Interviewer: How does a small helical binder fit a surface where aromatic rings, exposed backbone and both kinds of charge lie side by side? That is the problem posed by this DUF3859 domain-containing protein from Gammaproteobacteria.

The target is: MAKRKPLVNMTSYGIYNQWDAGSRELPKIRHITTSIPGELDIEFGYIVNIKQAKNARLTYCIYHPDICDDSGQIMAPFEGREHVRTNDWHFYLGDTLWAPVETKTGPWRMTLSLDETLIADKTFMVEAEAPYEGASFWRRGKLKFR

The starting 80-residue minibinder is: SRLAEVFRRLIRRYGQPDPRFVRAFYRMARSGHVTYLSLEDEVRESFGIPLEDESEEFEELVDELWEEFEELREELRRRR

Computed backbone of the complex, before any changes:
Amino acid sequence: MAKRKPLVNMTSYGIYNQWDAGSRELPKIRHITTSIPGELDIEFGYIVNIKQAKNARLTYCIYHPDICDDSGQIMAPFEGREHVRTNDWHFYLGDTLWAPVETKTGPWRMTLSLDETLIADKTFMVEAEAPYEGASFWRRGKLKFR
Amino acid sequence: SRLAEVFRRLIRRYGQPDPRFVRAFYRMARSGHVTYLSLEDEVRESFGIPLEDESEEFEELVDELWEEFEELREELRRRR
């Protein structure tokens, strides 16, 4: 066991391209931002690089807005764990917006701990879309009227 | 179902898992983050499979479980 501290760096955060969560490849960054459009299928989160910590335990938590599950109860925060597989490891923590998008608007806080130490804590704001009927920006359904 | 078949094969190969495993599996399926590697580590934890075990048989079972997991997640999120 090395006596040196793990080295942690957040390499990117924001909106990513769609990617295969079954793959070992990471999603590619598109926009560095904490403001997330409230649109279907937007992929957002962050990637951290972790050095000198092979076999250490990652514990993550995503504190989402109040979203009901299939029984009508508010879902618990999304939690999980992984182990660090090499001494130069990249980990993506994120989510994809799904229907109905309006229930997903608001703050999304994503925390990541290495063993018992918090190493990342970032909040994204999913923005509400302006309501309209999807035809044009004509007067009636256009914009925000008060 | 194919999911039940994969569970039975895991049990045949590695023994009974932590009693919470099935509940944890379904709870993870509600999250959009859970990746193949996250699922693999939950299986290792629940069945007591050490990190050093890298057998092809284990990898094949996790691959099959992942396919069923993705189908379940799609159903639970009803994207669209």

Designer: It has to match shape and polarity together. All structures and binding changes here are computed, not measured. Each design edits the reference, meaning the best binder so far, and is compared with it.

Interviewer: Take Arg30 to Trp, Glu40 to Val and Leu51 to Lys. On the target, Arg30 pairs with Asp70 and touches Met75, Glu40 pairs with Arg85, and Leu51 rests on Asn55 and His83. Is predicted binding enhanced?

Designer: No, greatly diminished. The binder shifts, Trp30 meets target Trp19 and Ala21, and Val40 and Lys51 find no lasting partners. The lost salt bridges may contribute, but the edits' effects cannot be separated here.

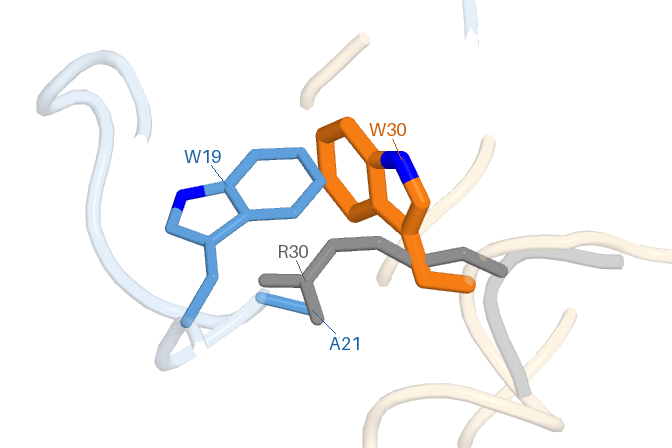
Arg30 to Trp near target Trp19 and Ala21, with the old binder overlaid on the new pose, the old side chain gray, the new orange and target residues blue. These views use one predicted model apiece and draw its polar contacts as dashes; the description keeps to bonds found in a majority of the models.

Interviewer: Consider Thr35 to Arg, Tyr36 to Ser and Glu40 to Tyr. Thr35 touches target Trp19 and Ala21 and hydrogen-bonds to Glu82, Tyr36 bonds backbone to backbone with target Ala21, and Glu40 pairs with target Arg85. What happens to the complex's strength?

Designer: It is predicted to weaken sharply, and the binder cannot be placed reliably. Crowding by the long arginine is one possible cause.

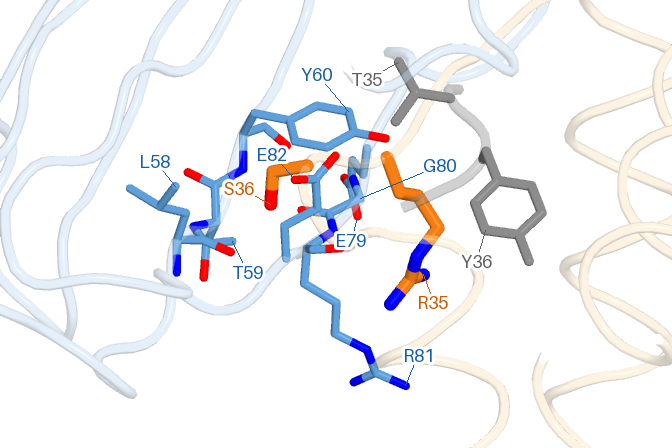
Thr35 to Arg and Tyr36 to Ser, overlaid on the earlier pose near target Tyr60 and Glu82.

Interviewer: Now Tyr36 to Met, Ser38 to Trp and Arg77 to Val. On the target, Tyr36 meets Ala21 and Gly22, Ser38 hydrogen-bonds to Glu82, and Arg77 engages Asp95, Thr96 and Trp98. Upgrade or downgrade?

Designer: A large predicted downgrade. Met36 only grazes the target, Val77 disengages, and Trp38 spreads over target Tyr60 and Glu79 through Glu82. That packing apparently cannot replace the lost hydrogen bonds and salt bridge.

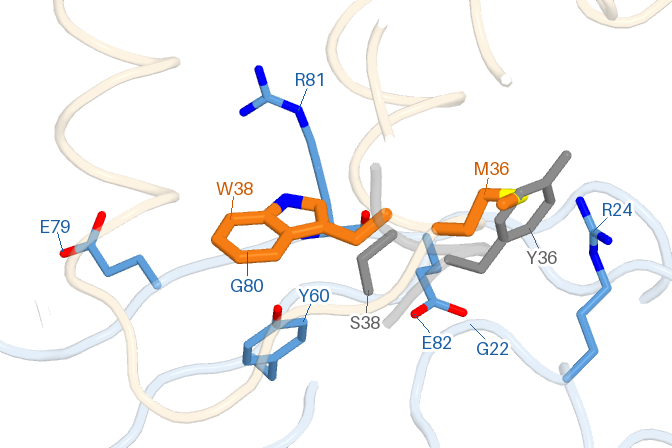
Ser38 to Trp and Tyr36 to Met, with target Gly22, Tyr60 and Glu82.

Interviewer: Does Leu51 to Lys alone, at the contact with target Asn55 and His83, leave binding intact?

Designer: No, it impairs predicted binding. Lys51 keeps only His83. Binder Ser38 also loosens its hold on target Glu82, and binder Glu40 loses its salt bridge. Leucine may help seat the neighbouring helix better than a flexible, charged chain does.

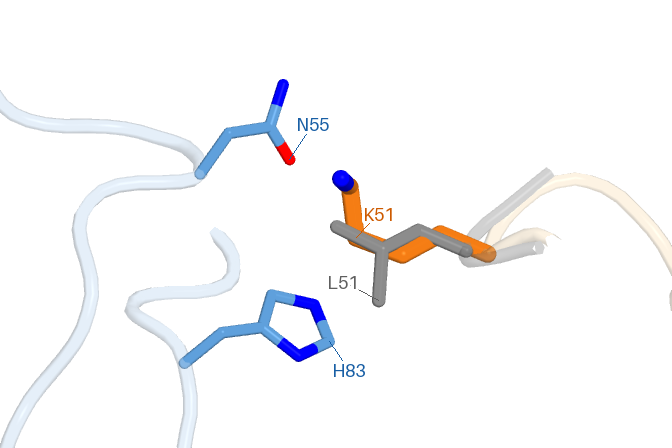
Leu51 to Lys beside target Asn55 and His83.

Interviewer: Binder Asp41 touches target Glu82, hydrogen-bonds to the backbone and side chain of His83, and pairs with Arg85. Would you expect Asp41 to Glu to destabilise the complex?

Designer: Yes, it is predicted to be less stable. Glu41 lies along target Arg81 to His83 and still bonds to the histidine side chain, but loses the backbone bond and salt bridge. The charge is unchanged, so the extra methylene probably misplaces the carboxylate.

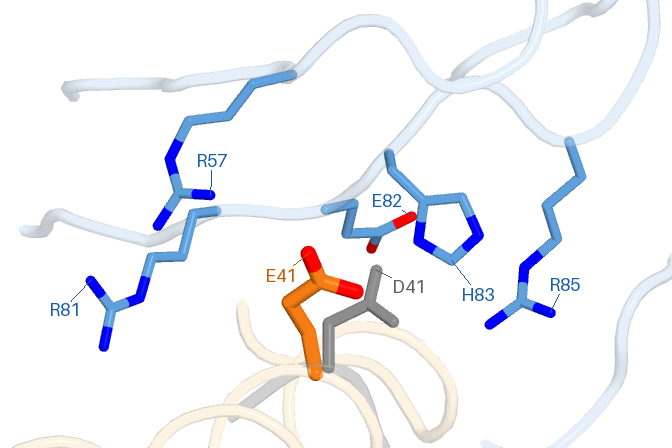
Asp41 to Glu among target Arg81, Glu82, His83 and Arg85.

Interviewer: Try Glu45 to Arg, Leu51 to Pro and Trp66 to Glu. On the target, Glu45 pairs with Arg81, Leu51 touches Asn55 and His83, and Trp66 covers Ala21 and Gly22. Is binding enhanced?

Designer: No, predicted binding is much diminished, with no dependable arrangement of the complex. Charge repulsion, a constrained loop and lost aromatic packing could each contribute.

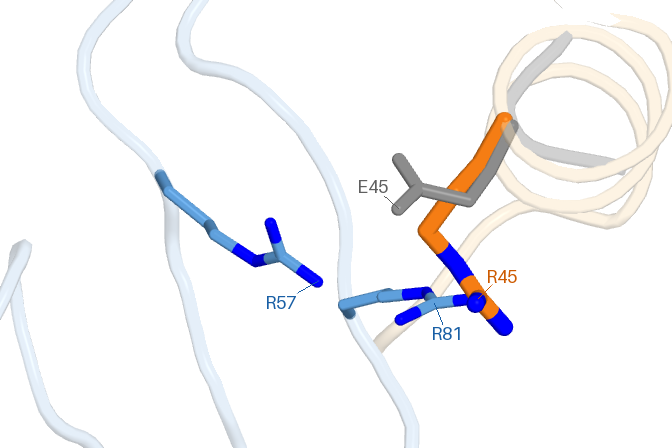
Glu45 to Arg, overlaid on the earlier pose near target Arg57 and Arg81.

Interviewer: Binder Arg73 only brushes target Ala21. What does Arg73 to Glu do to the complex's strength?

Designer: Weakens it, in the prediction. Glu73 has no steady partner. Binder His33 gains packing against target Ile62 and Phe78, while binder Thr35 and Ser38 lose some contact with target Glu82. The contacts at position 73 itself don't explain the result.

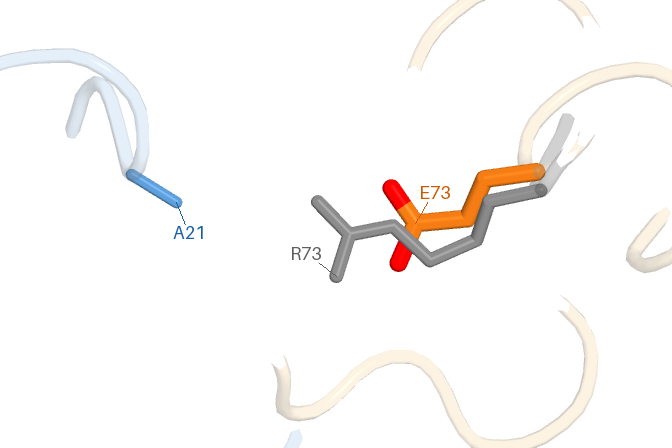
Arg73 to Glu near target Ala21.

Interviewer: Binder Leu37 lies against target Arg85 and Trp89. Is Leu37 to Glu an upgrade or a downgrade?

Designer: A steep predicted downgrade, leaving the binder's position uncertain. Leucine suits an indole ring and the hydrocarbon stem of arginine, whereas a carboxylate would probably pay heavily for shedding water there.

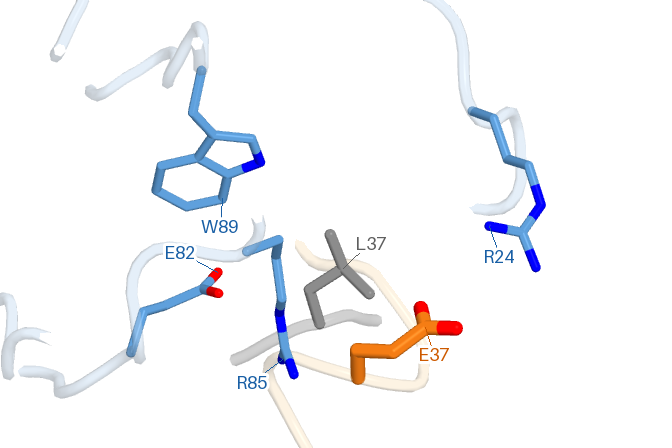
Leu37 to Glu with target Glu82, Arg85 and Trp89.

Interviewer: Take Asp41 to Thr, Glu42 to Met and Leu51 to Met. On the target, Asp41 bonds to His83 and Arg85, Glu42 pairs with Arg81, and Leu51 meets Asn55 and His83. Is binding left intact?

Designer: No, modelled binding is badly impaired. Thr41 merely rests against target Arg81 and Glu82, Met42 loses contact, and Met51 touches target His83 and Arg85, while binder Leu37 leaves that arginine. Removing acids that face arginines is a plausible cost.

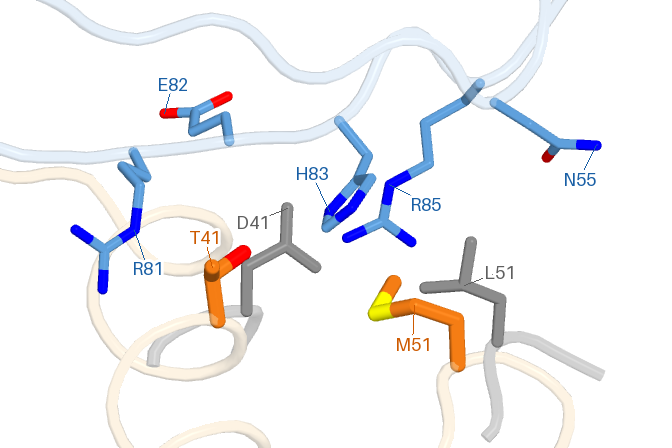
Asp41 to Thr and Leu51 to Met near target Asn55, Arg81, His83 and Arg85.

Interviewer: Would you expect Thr35 to Trp, where threonine contacts target Trp19, Ala21 and Glu82, to destabilise the complex?

Designer: Yes, severe destabilisation is predicted, and no trustworthy placement emerges. The indole is probably too bulky, and it removes the hydroxyl that bonds to target Glu82.

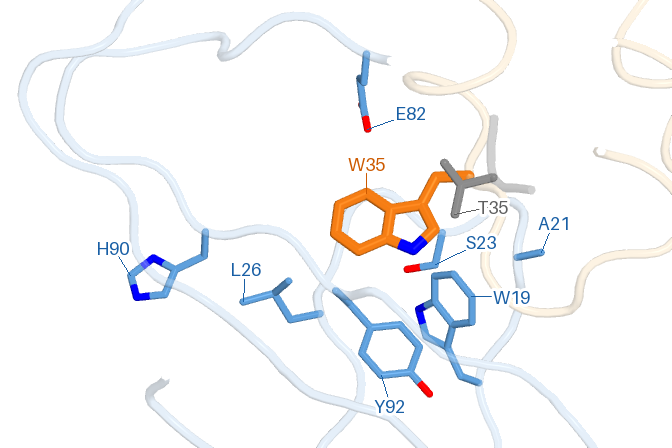
Thr35 to Trp amid target Trp19, Ala21 and Glu82.

Interviewer: Now Gly32 to Tyr, Glu42 to Pro and Leu51 to Ile. Gly32 bonds through its backbone to target Asp95, Glu42 pairs with target Arg81, and Leu51 touches target Asn55 and His83. Is binding enhanced?

Designer: No, greatly diminished in the prediction, with the docking unresolved. Tyrosine might distort the loop and proline might disrupt the helix, but neither is tested alone.

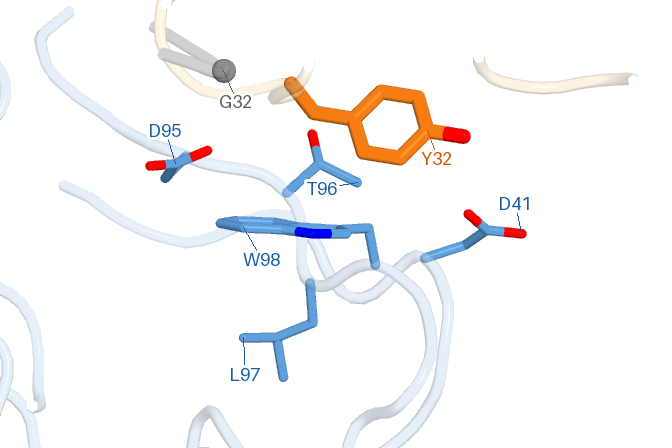
Gly32 to Tyr near target Asp95, Thr96 and Trp98.

Interviewer: What does Thr35 to Ser, at the contact with target Trp19, Ala21 and Glu82, do to the complex's strength?

Designer: It is predicted to strengthen it, and this design becomes the reference. Ser35 keeps the packing and the hydrogen bond, and binder Glu70 no longer sits close to the like-charged target Asp20. Dropping a methyl while keeping the hydroxyl may let the loop settle, consistent with the poor showing of bulky replacements.

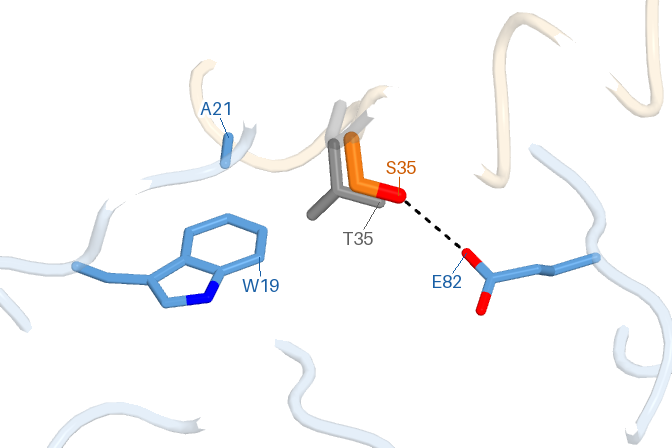
Thr35 to Ser with target Trp19, Ala21 and Glu82.

Interviewer: With Ser35 in place, consider Gly32 to Leu, Leu51 to Ala and Arg79 to Leu. On the target, Gly32 bonds to Asp95, Leu51 meets Asn55 and His83, and Arg79 touches Pro100 near the like-charged Lys104. Upgrade or downgrade?

Designer: A large computed downgrade, without a reliable binding position. Losing glycine again accompanies a poor result, so the loop may need its flexibility, though the other edits cloud that inference.

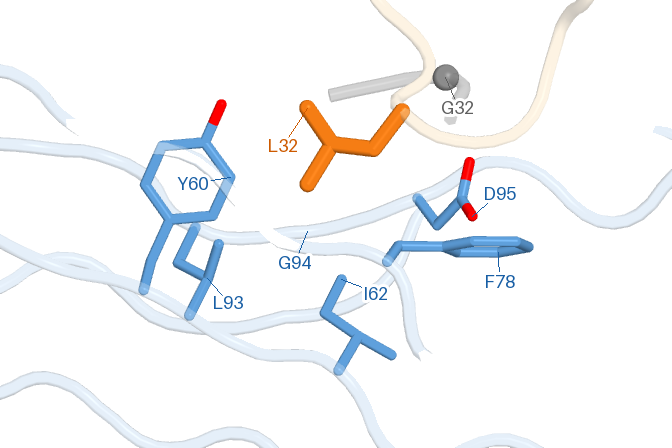
Gly32 to Leu near target Tyr60, Phe78 and Asp95.

Interviewer: Try Met28 to Arg, Leu37 to Gln and Asp41 to His. On the target, Met28 skims Glu79, Leu37 contacts Glu82, Arg85 and Trp89, and Asp41 bonds to His83 and Arg85. Does binding stay intact?

Designer: No, predicted binding suffers heavily, and the new contacts are too uncertain to read. Losing Leu37 and Asp41 probably matters, since each is also sensitive when edited alone.

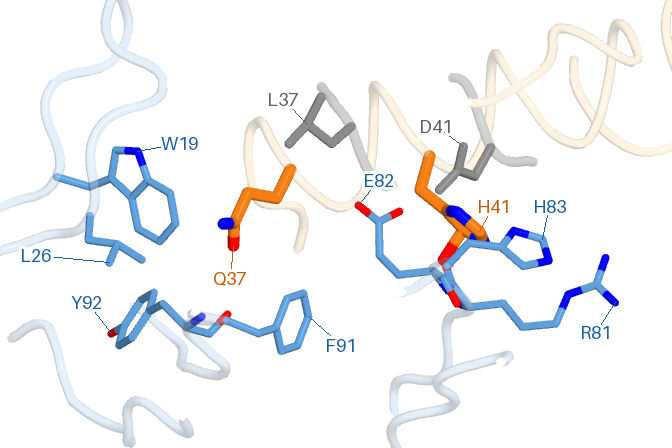
Asp41 to His and Leu37 to Gln near target Trp19, Glu82 and His83.

Interviewer: Take Ser31 to Gln, His33 to Ser and Val34 to Ser. On the target, Ser31 touches Phe78; His33 meets Tyr60, Phe91, Leu93 and the backbone of Tyr92 and Gly94; and Val34 grazes Ala21, Tyr60 and Glu79. Would you expect destabilisation?

Designer: No, the complex is predicted to be stabilised, and all three edits join Ser35 in the reference. Gln31 keeps target Phe78 and hydrogen-bonds to the backbone of Glu79. Ser33 touches and hydrogen-bonds to target Tyr60, which loses its bond to binder Ser38, while Ser34 stays peripheral. The new bonds may seat the loop better, but no single edit can take the credit.

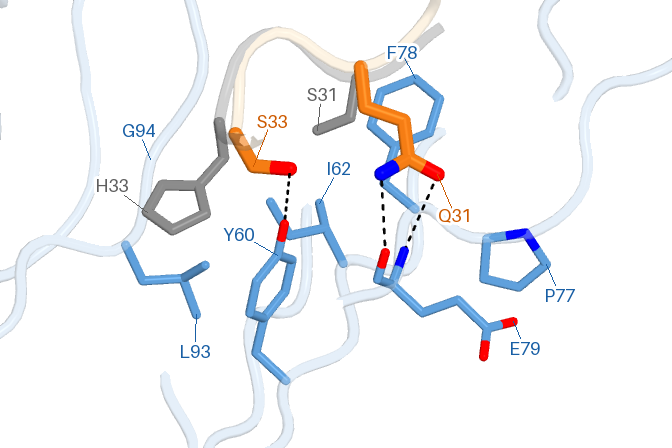
His33 to Ser and Ser31 to Gln with target Tyr60, Phe78 and Glu79.

Interviewer: Binder Arg79 now makes only glancing contact with target Ala99. Is binding enhanced by Arg79 to Asp?

Designer: No, predicted binding is essentially unaltered, so the reference stands. Asp79 rests against target Ala99, but this end of the binder probably contributes little.

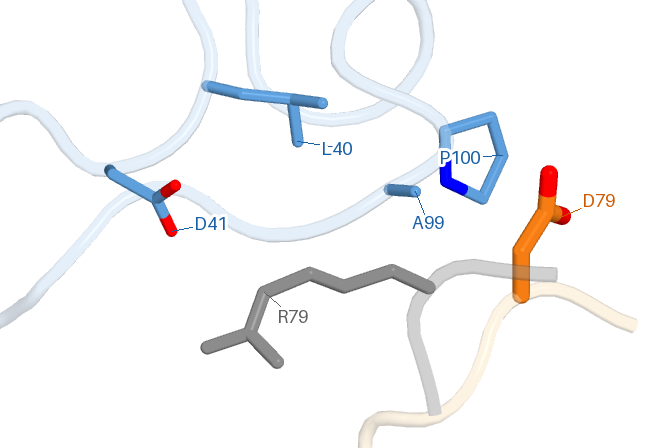
Arg79 to Asp near target Ala99 and Pro100.

Interviewer: Which design is best overall?

Designer: The one carrying Gln31, Ser33, Ser34 and Ser35. Its interface is modelled with confidence, and its predicted binding is far better than that of the starting binder.

Its sequence is: SRLAEVFRRLIRRYGQPDPRFVRAFYRMARQGSSSYLSLEDEVRESFGIPLEDESEEFEELVDELWEEFEELREELRRRR

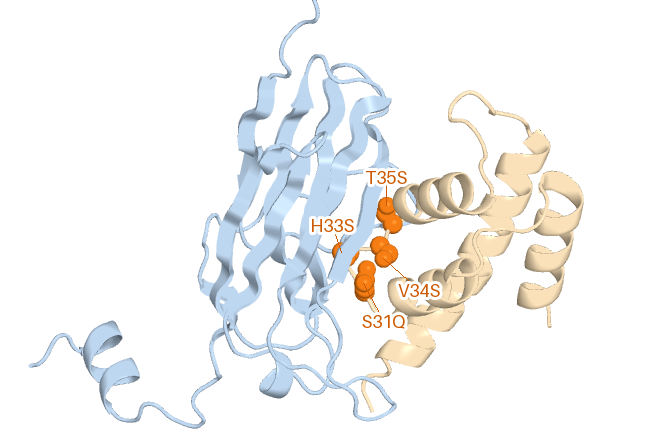
The whole final complex, with the target pale blue, the binder pale orange and side chains that differ from the start as orange spheres.

Interviewer: What does this target want from a binder?

Designer: The predictions favor a polar binder loop, with a small hydroxyl side chain at 35, Gln31, Ser33 and Ser34 as a set, and probably glycine at 32. In the following helix, they favor hydrophobic Leu37 against target Trp89 and the short acid Asp41 against target His83 and Arg85. Beyond it, nonpolar Leu51 suits target Asn55 and His83.

Other preferences rest on contacts and combined edits: Ser38 bonding to target Glu82, acids at 40, 42 and 45 facing target arginines, aromatic Tyr36 and Trp66 over target Ala21 and Gly22, and Arg77 pairing with target Asp95. The predictions argue against bulk at binder position 35, an acid at 37 or 73, a longer acid at 41 and lysine at 51.